Substitutions in a minibinder against an Echinicola DUF6265 protein

A tryptophan on a loop marks the site addressed here on the target, a DUF6265 family protein from Echinicola. The binder is a 69-residue minibinder with two helices. Computation, rather than measurement, supplies every structure and every verdict on binding.

Target sequence: MMKNTLLSILFILVSLFYSQAQEVILQEKGFEAAGAEIADLSWMVGYWKGPGLNGECDELWMPAQDNSMIGVFRYSEKGKLIFTEYMAIEEEKRKINLKVKHFSANFSPWEEKDHWVNFPLIKIEGQTAYFNGLTIQRSGDKMTIKLVMEHNGAYSVTTFEYDRFEL

Starting binder: EKKYDSSRNVALYGRLMQAFLEKLAALRAGSDDDDDDDDEELEEAFEEMREMMQKFQKEIEEEEEEEEE

Co-folded model of the target and the binder:
Amino acid sequence: MMKNTLLSILFILVSLFYSQAQEVILQEKGFEAAGAEIADLSWMVGYWKGPGLNGECDELWMPAQDNSMIGVFRYSEKGKLIFTEYMAIEEEKRKINLKVKHFSANFSPWEEKDHWVNFPLIKIEGQTAYFNGLTIQRSGDKMTIKLVMEHNGAYSVTTFEYDRFEL
Amino acid sequence: EKKYDSSRNVALYGRLMQAFLEKLAALRAGSDDDDDDDDEELEEAFEEMREMMQKFQKEIEEEEEEEEE
């Protein structure tokens, strides 16, 4: 009786830690991502708005075409545009990558013309996509994005909390 | 298996974004006027981000070169 109760408590604790560790996955070198198709991300399509970082965010994803999805993102503080992103998700031979370019409020780019910030896909489970360091999850008309941050050698996760809106 | 650190590239981006957000917070807290001075300080913050992005790109390219060997 007591031994089974202790194992049950340990299992619950391990499950809780595992659930938190699954919020964002950091891909280890030498591990192959699970193959996926761009259509497995169709649930991301739409217009999304909500709090993120230290302000207000919105994000638009277009339907897939030619093995890619195109998106845009805006970050604002107190009604003032701070930066934007142009985003693309591309599939080639069942490998998927999310890539981003950043632009200042006057739309000057941060990256050089041929450079992108890349988040390779690790796996998709239903309506949860685990990119390296970036997890996107939809539940009904809500979508969360969790992004790894780093401060003084310590990792943390920042969360964008979106609701779906019609344009 | 030469690099365990594909996650370091993600961490470097996270550090860069965290630093940028901290600079923005400092500008909002320390601003006496909300006029043209804020625009100049914000533009300086964007230039720092551009420089850090270029450094980030260089570090990724150096890691990729190590993998091609």

That tryptophan, Trp110, initially meets the binder's Met17 and Phe20 in helix 1 and Met49, Arg50 and Met53 in helix 2. Each mutant is made from, and compared with, the template, meaning the best binder so far. All substitutions are in the binder.

What does Q57V do in helix 2?

Prediction: The mutant scores below the template. Binder Gln57 rests against target His115, but valine cannot be placed with confidence, so the structural cause is uncertain.

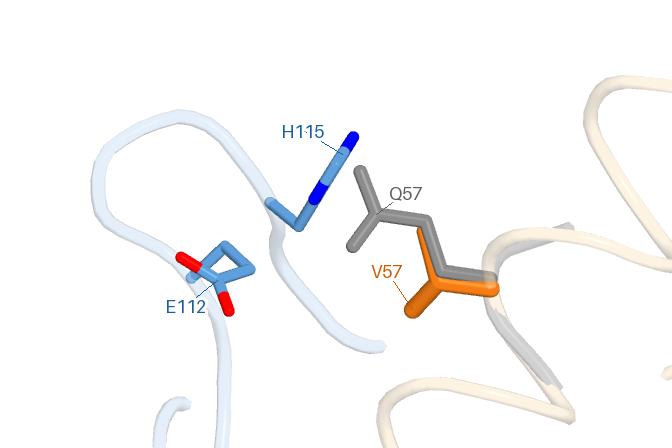
Q57V near target Glu112 and His115, with the old side chain gray, the new one orange and target residues blue. These views use one predicted model apiece and draw its polar contacts as dashes; some don't hold up in repeat predictions, and the text doesn't count them.

How does F20L fare in helix 1?

Prediction: It underperforms in silico. Phenylalanine spans the target's Ile82, Phe83 and Trp110, whereas leucine reaches only Phe83. This hydrophobic patch probably needs the breadth of the ring.

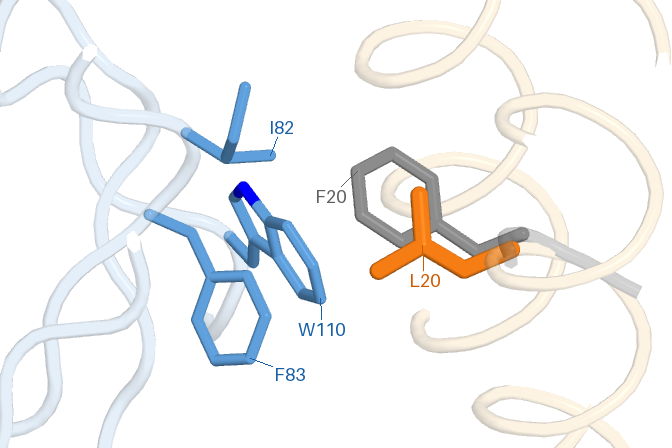
F20L with target Ile82, Phe83 and Trp110.

What follows from pairing L42T and E43K in helix 2?

Prediction: Computed affinity falls. The original side chains only graze target Lys80 and Asn106, respectively, and neither replacement holds a lasting contact. Binder Leu24 also leaves target Ile82, but these small changes offer no clear explanation.

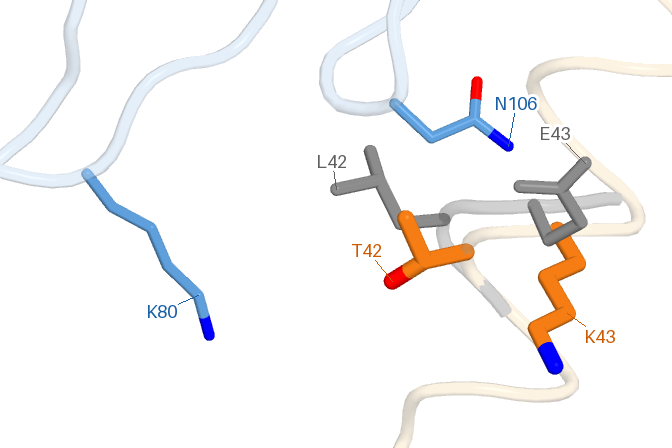
L42T and E43K with target Lys80 and Asn106.

What about S7D in helix 1 with Q54M in helix 2?

Prediction: The pair is expected to be damaging. Aspartate loses serine's hydrogen bond to the backbone of target Gln27, and methionine stays against target Glu112 without glutamine's hydrogen bond. Either missing bond could be responsible.

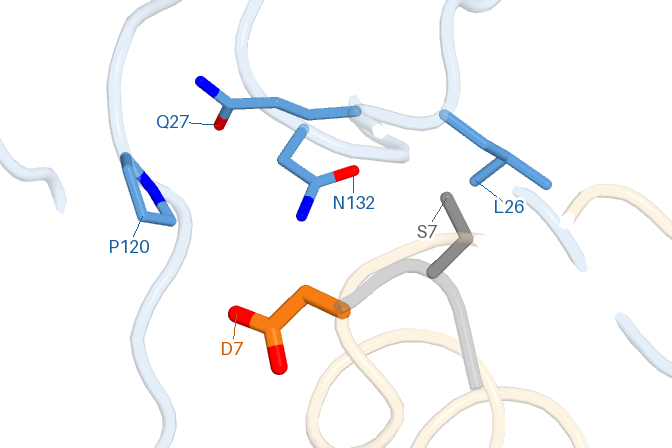
S7D with target Leu26, Gln27, Pro120 and Asn132.

What happens with A11L in helix 1?

Prediction: The mutant scores above the template and replaces it. Alanine touches only target Tyr155, while leucine also reaches Leu26 and Val148, apparently filling spare hydrophobic space. Elsewhere, binder Gln18 meets target Glu150, and binder Leu24 parts from target Ile82.

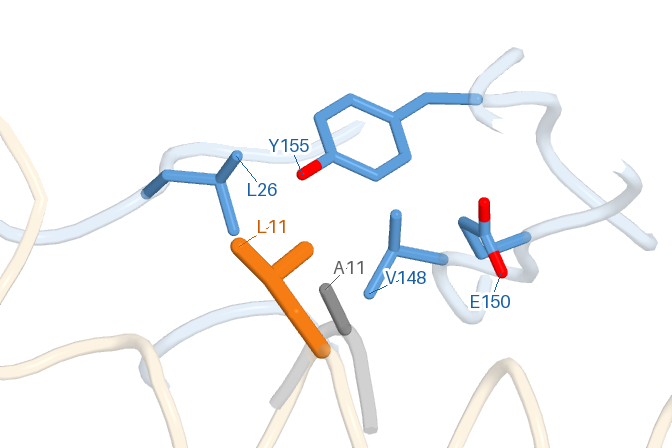
A11L with target Leu26, Val148, Glu150 and Tyr155.

How does E1Q fare at the N-terminus?

Prediction: It scores level with the template, which is kept. Neither glutamate nor glutamine settles against the target, so the charge here seems unimportant.

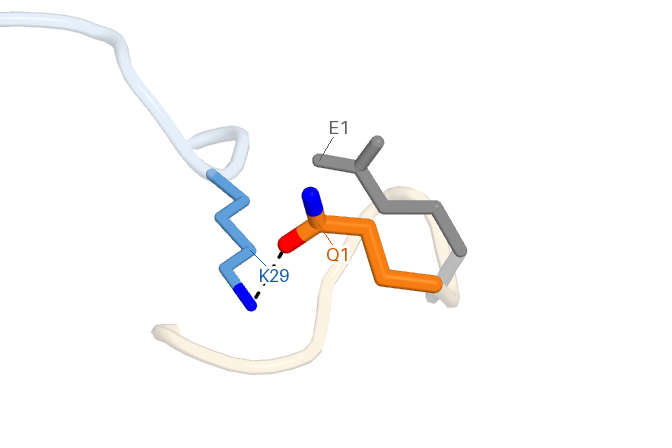
E1Q with target Lys29.

What do L11F and R28H do together in helix 1?

Prediction: This mutant is less likely to bind, by the model. Phenylalanine keeps leucine's partners and adds target Glu150, while histidine trades arginine's salt bridge with target Glu77 for a hydrogen bond. Binder Leu24 regains target Ile82, but binder Ser7, Val10 and Met17 lose their respective contacts with target Asn132, Phe119 and Trp110. The cost may lie in the lost charge pair or in a ring that nudges the helix.

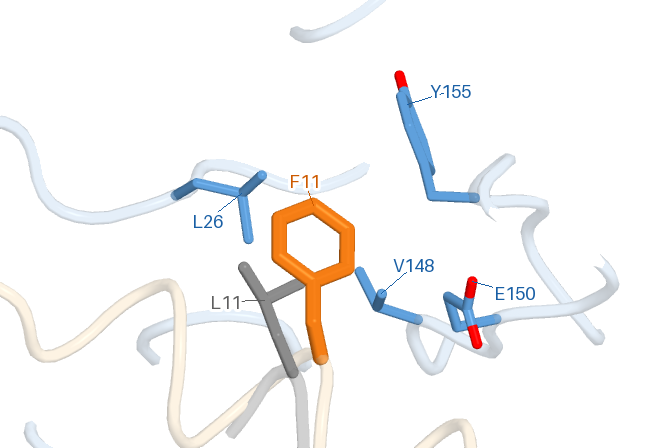
L11F with target Leu26, Val148, Glu150 and Tyr155.

What comes of G14Y in helix 1 with L42Q in helix 2?

Prediction: Modelled affinity falls sharply. Binder Gly14 skims target Val148, Met149 and Glu150. Tyrosine presses against target Phe119, Gly133, Leu147, Val148 and Met149 and hydrogen-bonds to the Gly133 backbone, while the new glutamine only brushes the target around Lys80, much as leucine does. Binder Tyr13 and Gln18 lose target Leu147 and Glu150, respectively. Despite its added contacts, the ring may wedge the surfaces apart, though its effect is not isolated.

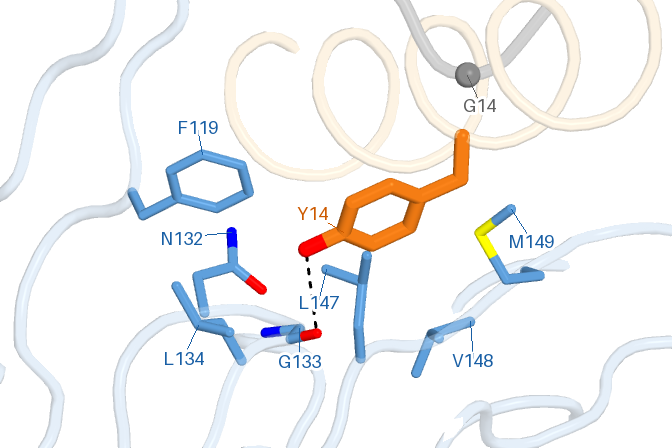
G14Y with target Phe119, Gly133, Leu147, Val148 and Met149.

What about K3D in the N-terminal loop with F46N in helix 2?

Prediction: The pair is expected to be tolerated, without gain, and is not carried forward. Aspartate gives up lysine's salt bridge to target Glu28 and a backbone hydrogen bond with target Lys29. Of phenylalanine's target partners, Ile82, Ser104, Ala105 and Trp110, asparagine retains only Ser104. Binder Ser6 picks up target Pro120, but the contacts do not explain why the losses cost so little.

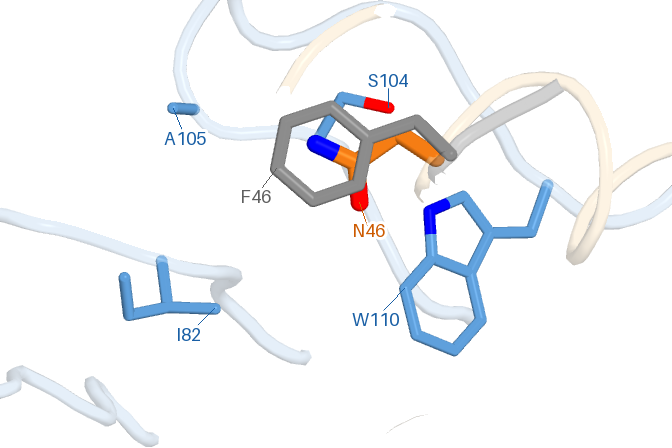
F46N with target Ile82, Ser104, Ala105 and Trp110.

How do G14M in helix 1 and M49Y in helix 2 fare?

Prediction: The mutant scores far below the template. Where glycine makes only glancing contact, methionine lies against target Gly133, Val148 and Met149. The new tyrosine keeps the existing contact with target Trp110, while binder Leu21 and Phe46 lose target Tyr75 and Ala105, respectively. Crowding at position 14 would fit both this result and the G14Y mutant, although each carries a second substitution.

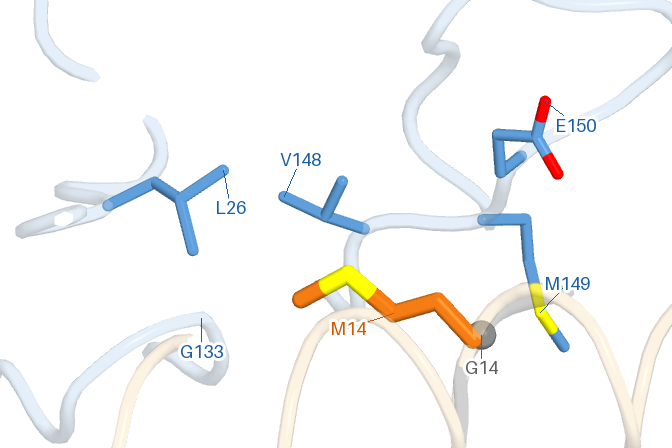
G14M with target Leu26, Gly133, Val148, Met149 and Glu150.

What does E1Y do at the N-terminus?

Prediction: Computed affinity holds steady, and the template stays. Like glutamate, tyrosine finds no stable partner. Binder Arg28 gains packing against target Glu77, while binder Gln57 loses a hydrogen bond to target His115.

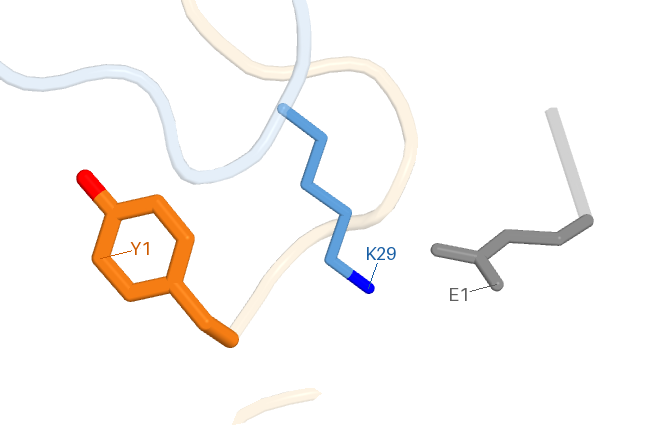
E1Y near target Lys29, with the old binder laid onto the new pose.

And D5E, in the N-terminal loop?

Prediction: It scores about the same and is not adopted. Aspartate scarcely reaches target Lys29, whereas the longer glutamate forms a salt bridge with it. Competition from water may make such a bridge worth little.

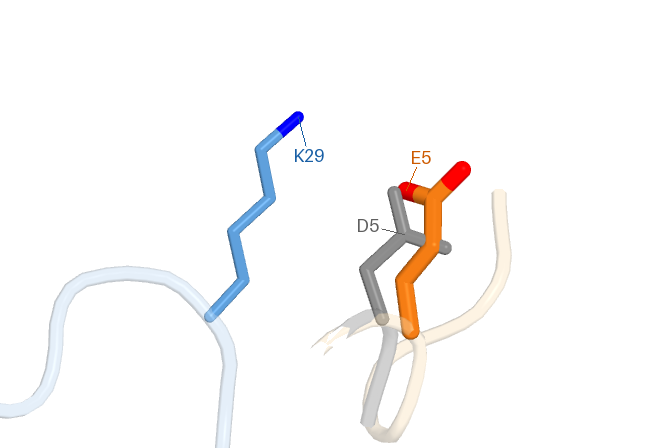
D5E with target Lys29.

What follows from L11Y in helix 1 with E61N in helix 2?

Prediction: The mutant underperforms in silico. Tyrosine keeps target Leu26 and Tyr155 but loses Val148. Asparagine preserves glutamate's hydrogen bond to target His115 without its packing. Binder Val10 and Met17 lose target Phe119 and Trp110, as in the L11F mutant, suggesting that a ring at position 11 unsettles helix 1.

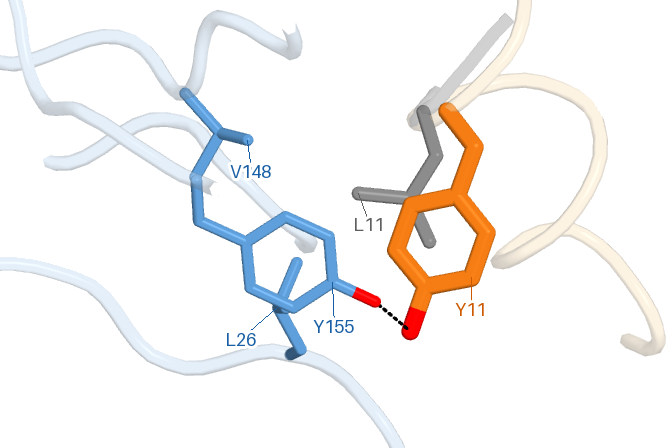
L11Y with target Leu26, Val148 and Tyr155.

What happens with S7T in helix 1 and Q57F in helix 2?

Prediction: Modelled affinity rises, and both substitutions enter the template. Threonine keeps serine's hydrogen bonds to the target's Gln27 backbone and Asn132 while adding contact with Leu26. Phenylalanine forfeits glutamine's hydrogen bond to target His115, but stays against Glu111 and His115 and extends to Trp116. Binder Ser6 and Leu21 gain packing with target Pro120 and Met149, while binder Tyr13 and Glu61 lose it with target Leu147 and His115. Added nonpolar surface at either substituted position could explain the gain.

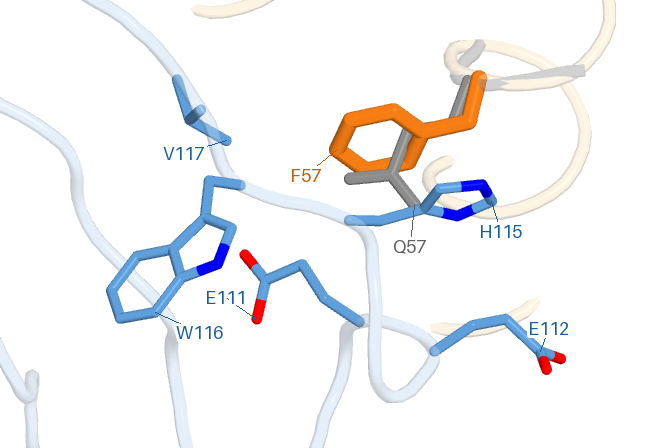
Q57F with target Glu111, Glu112, His115, Trp116 and Val117.

What about S6A in helix 1 with F57A in helix 2?

Prediction: The pair is expected to be damaging. Binder Ala6 still touches target Pro120 but lacks serine's hydrogen bond to Asn132. Binder Ala57 retains target His115 and loses Glu111 and Trp116. Contacts also come and go along both helices, and either truncation may contribute.

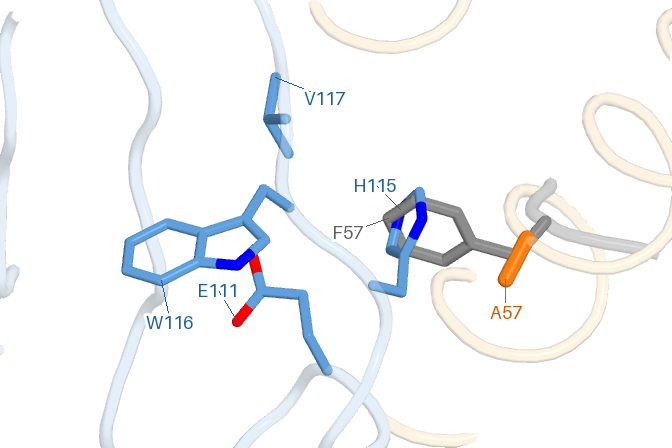
F57A with target Glu111, His115, Trp116 and Val117.

How does D36P fare in the loop between the helices?

Prediction: The mutant matches the template in silico and is set aside. Neither residue engages the target steadily, and the loop seems to accommodate proline's restricted backbone.

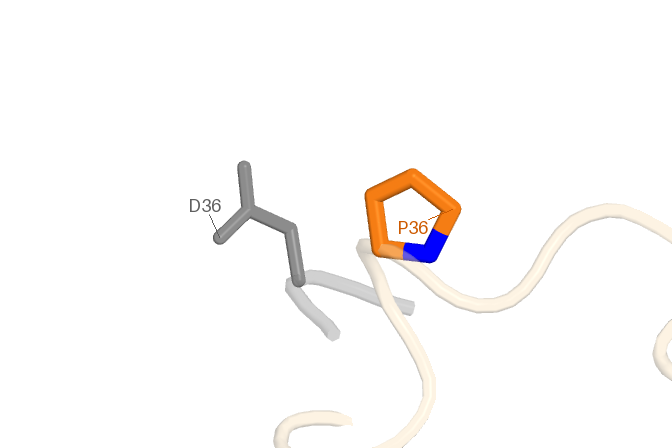
D36P, with the old binder laid onto the new pose and no target residue near enough to draw.

What do D37L in that loop and E61D in helix 2 do together?

Prediction: The mutant outperforms the template in silico and takes its place. Binder Asp37 has no lasting partner, whereas Leu37 makes a backbone hydrogen bond to target Lys80, against which binder Leu42 now settles. Binder Asp61 keeps glutamate's hydrogen bond to target His115. A better-seated loop is a plausible cause, but neither substitution is tested alone.

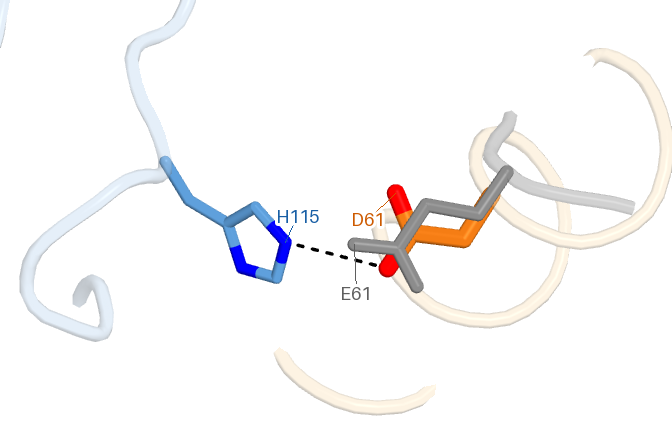
E61D with target His115.

The best design overall carries S7T, A11L, D37L, Q57F and E61D. It scores far above the starting binder, and its interface is predicted with confidence.

Final binder: EKKYDSTRNVLLYGRLMQAFLEKLAALRAGSDDDDDLDDEELEEAFEEMREMMQKFFKEIDEEEEEEEE

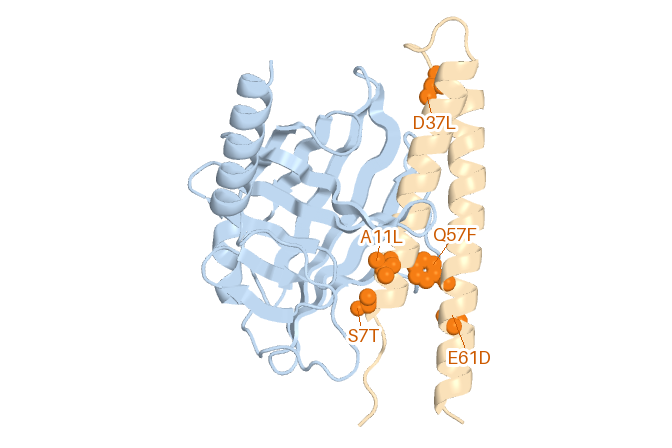
The final complex, with the target pale blue, the binder pale orange and side chains that differ from the start as orange spheres.

What does this target want from a binder?

The predictions favor hydrophobic side chains sized to their sites: leucine at binder position 11 against target Leu26 and Val148, and phenylalanine at 20 across target Ile82, Phe83 and Trp110. Single substitutions support both. Paired substitutions suggest glycine at 14, phenylalanine at 57 beside target His115 and Trp116, and small hydroxyl side chains at 6 and 7 for target Asn132 and the Gln27 backbone. With the same caution, they favor arginine at 28 for target Glu77, leucine at 37 near target Lys80 and aspartate at 61 for target His115.

Untested positions also carry the modelled interface. Binder Val10, Met17 and Leu21 supply nonpolar packing, binder Tyr13 hydrogen-bonds to target His102, and binder Arg15 pairs with target Glu150.

Substitutions at binder positions 1, 5 and 36 bring no predicted benefit. The predictions disfavor leucine at 20 and small side chains at 57, along with mutants bearing aromatic rings at 11 or, most strongly, bulk at 14.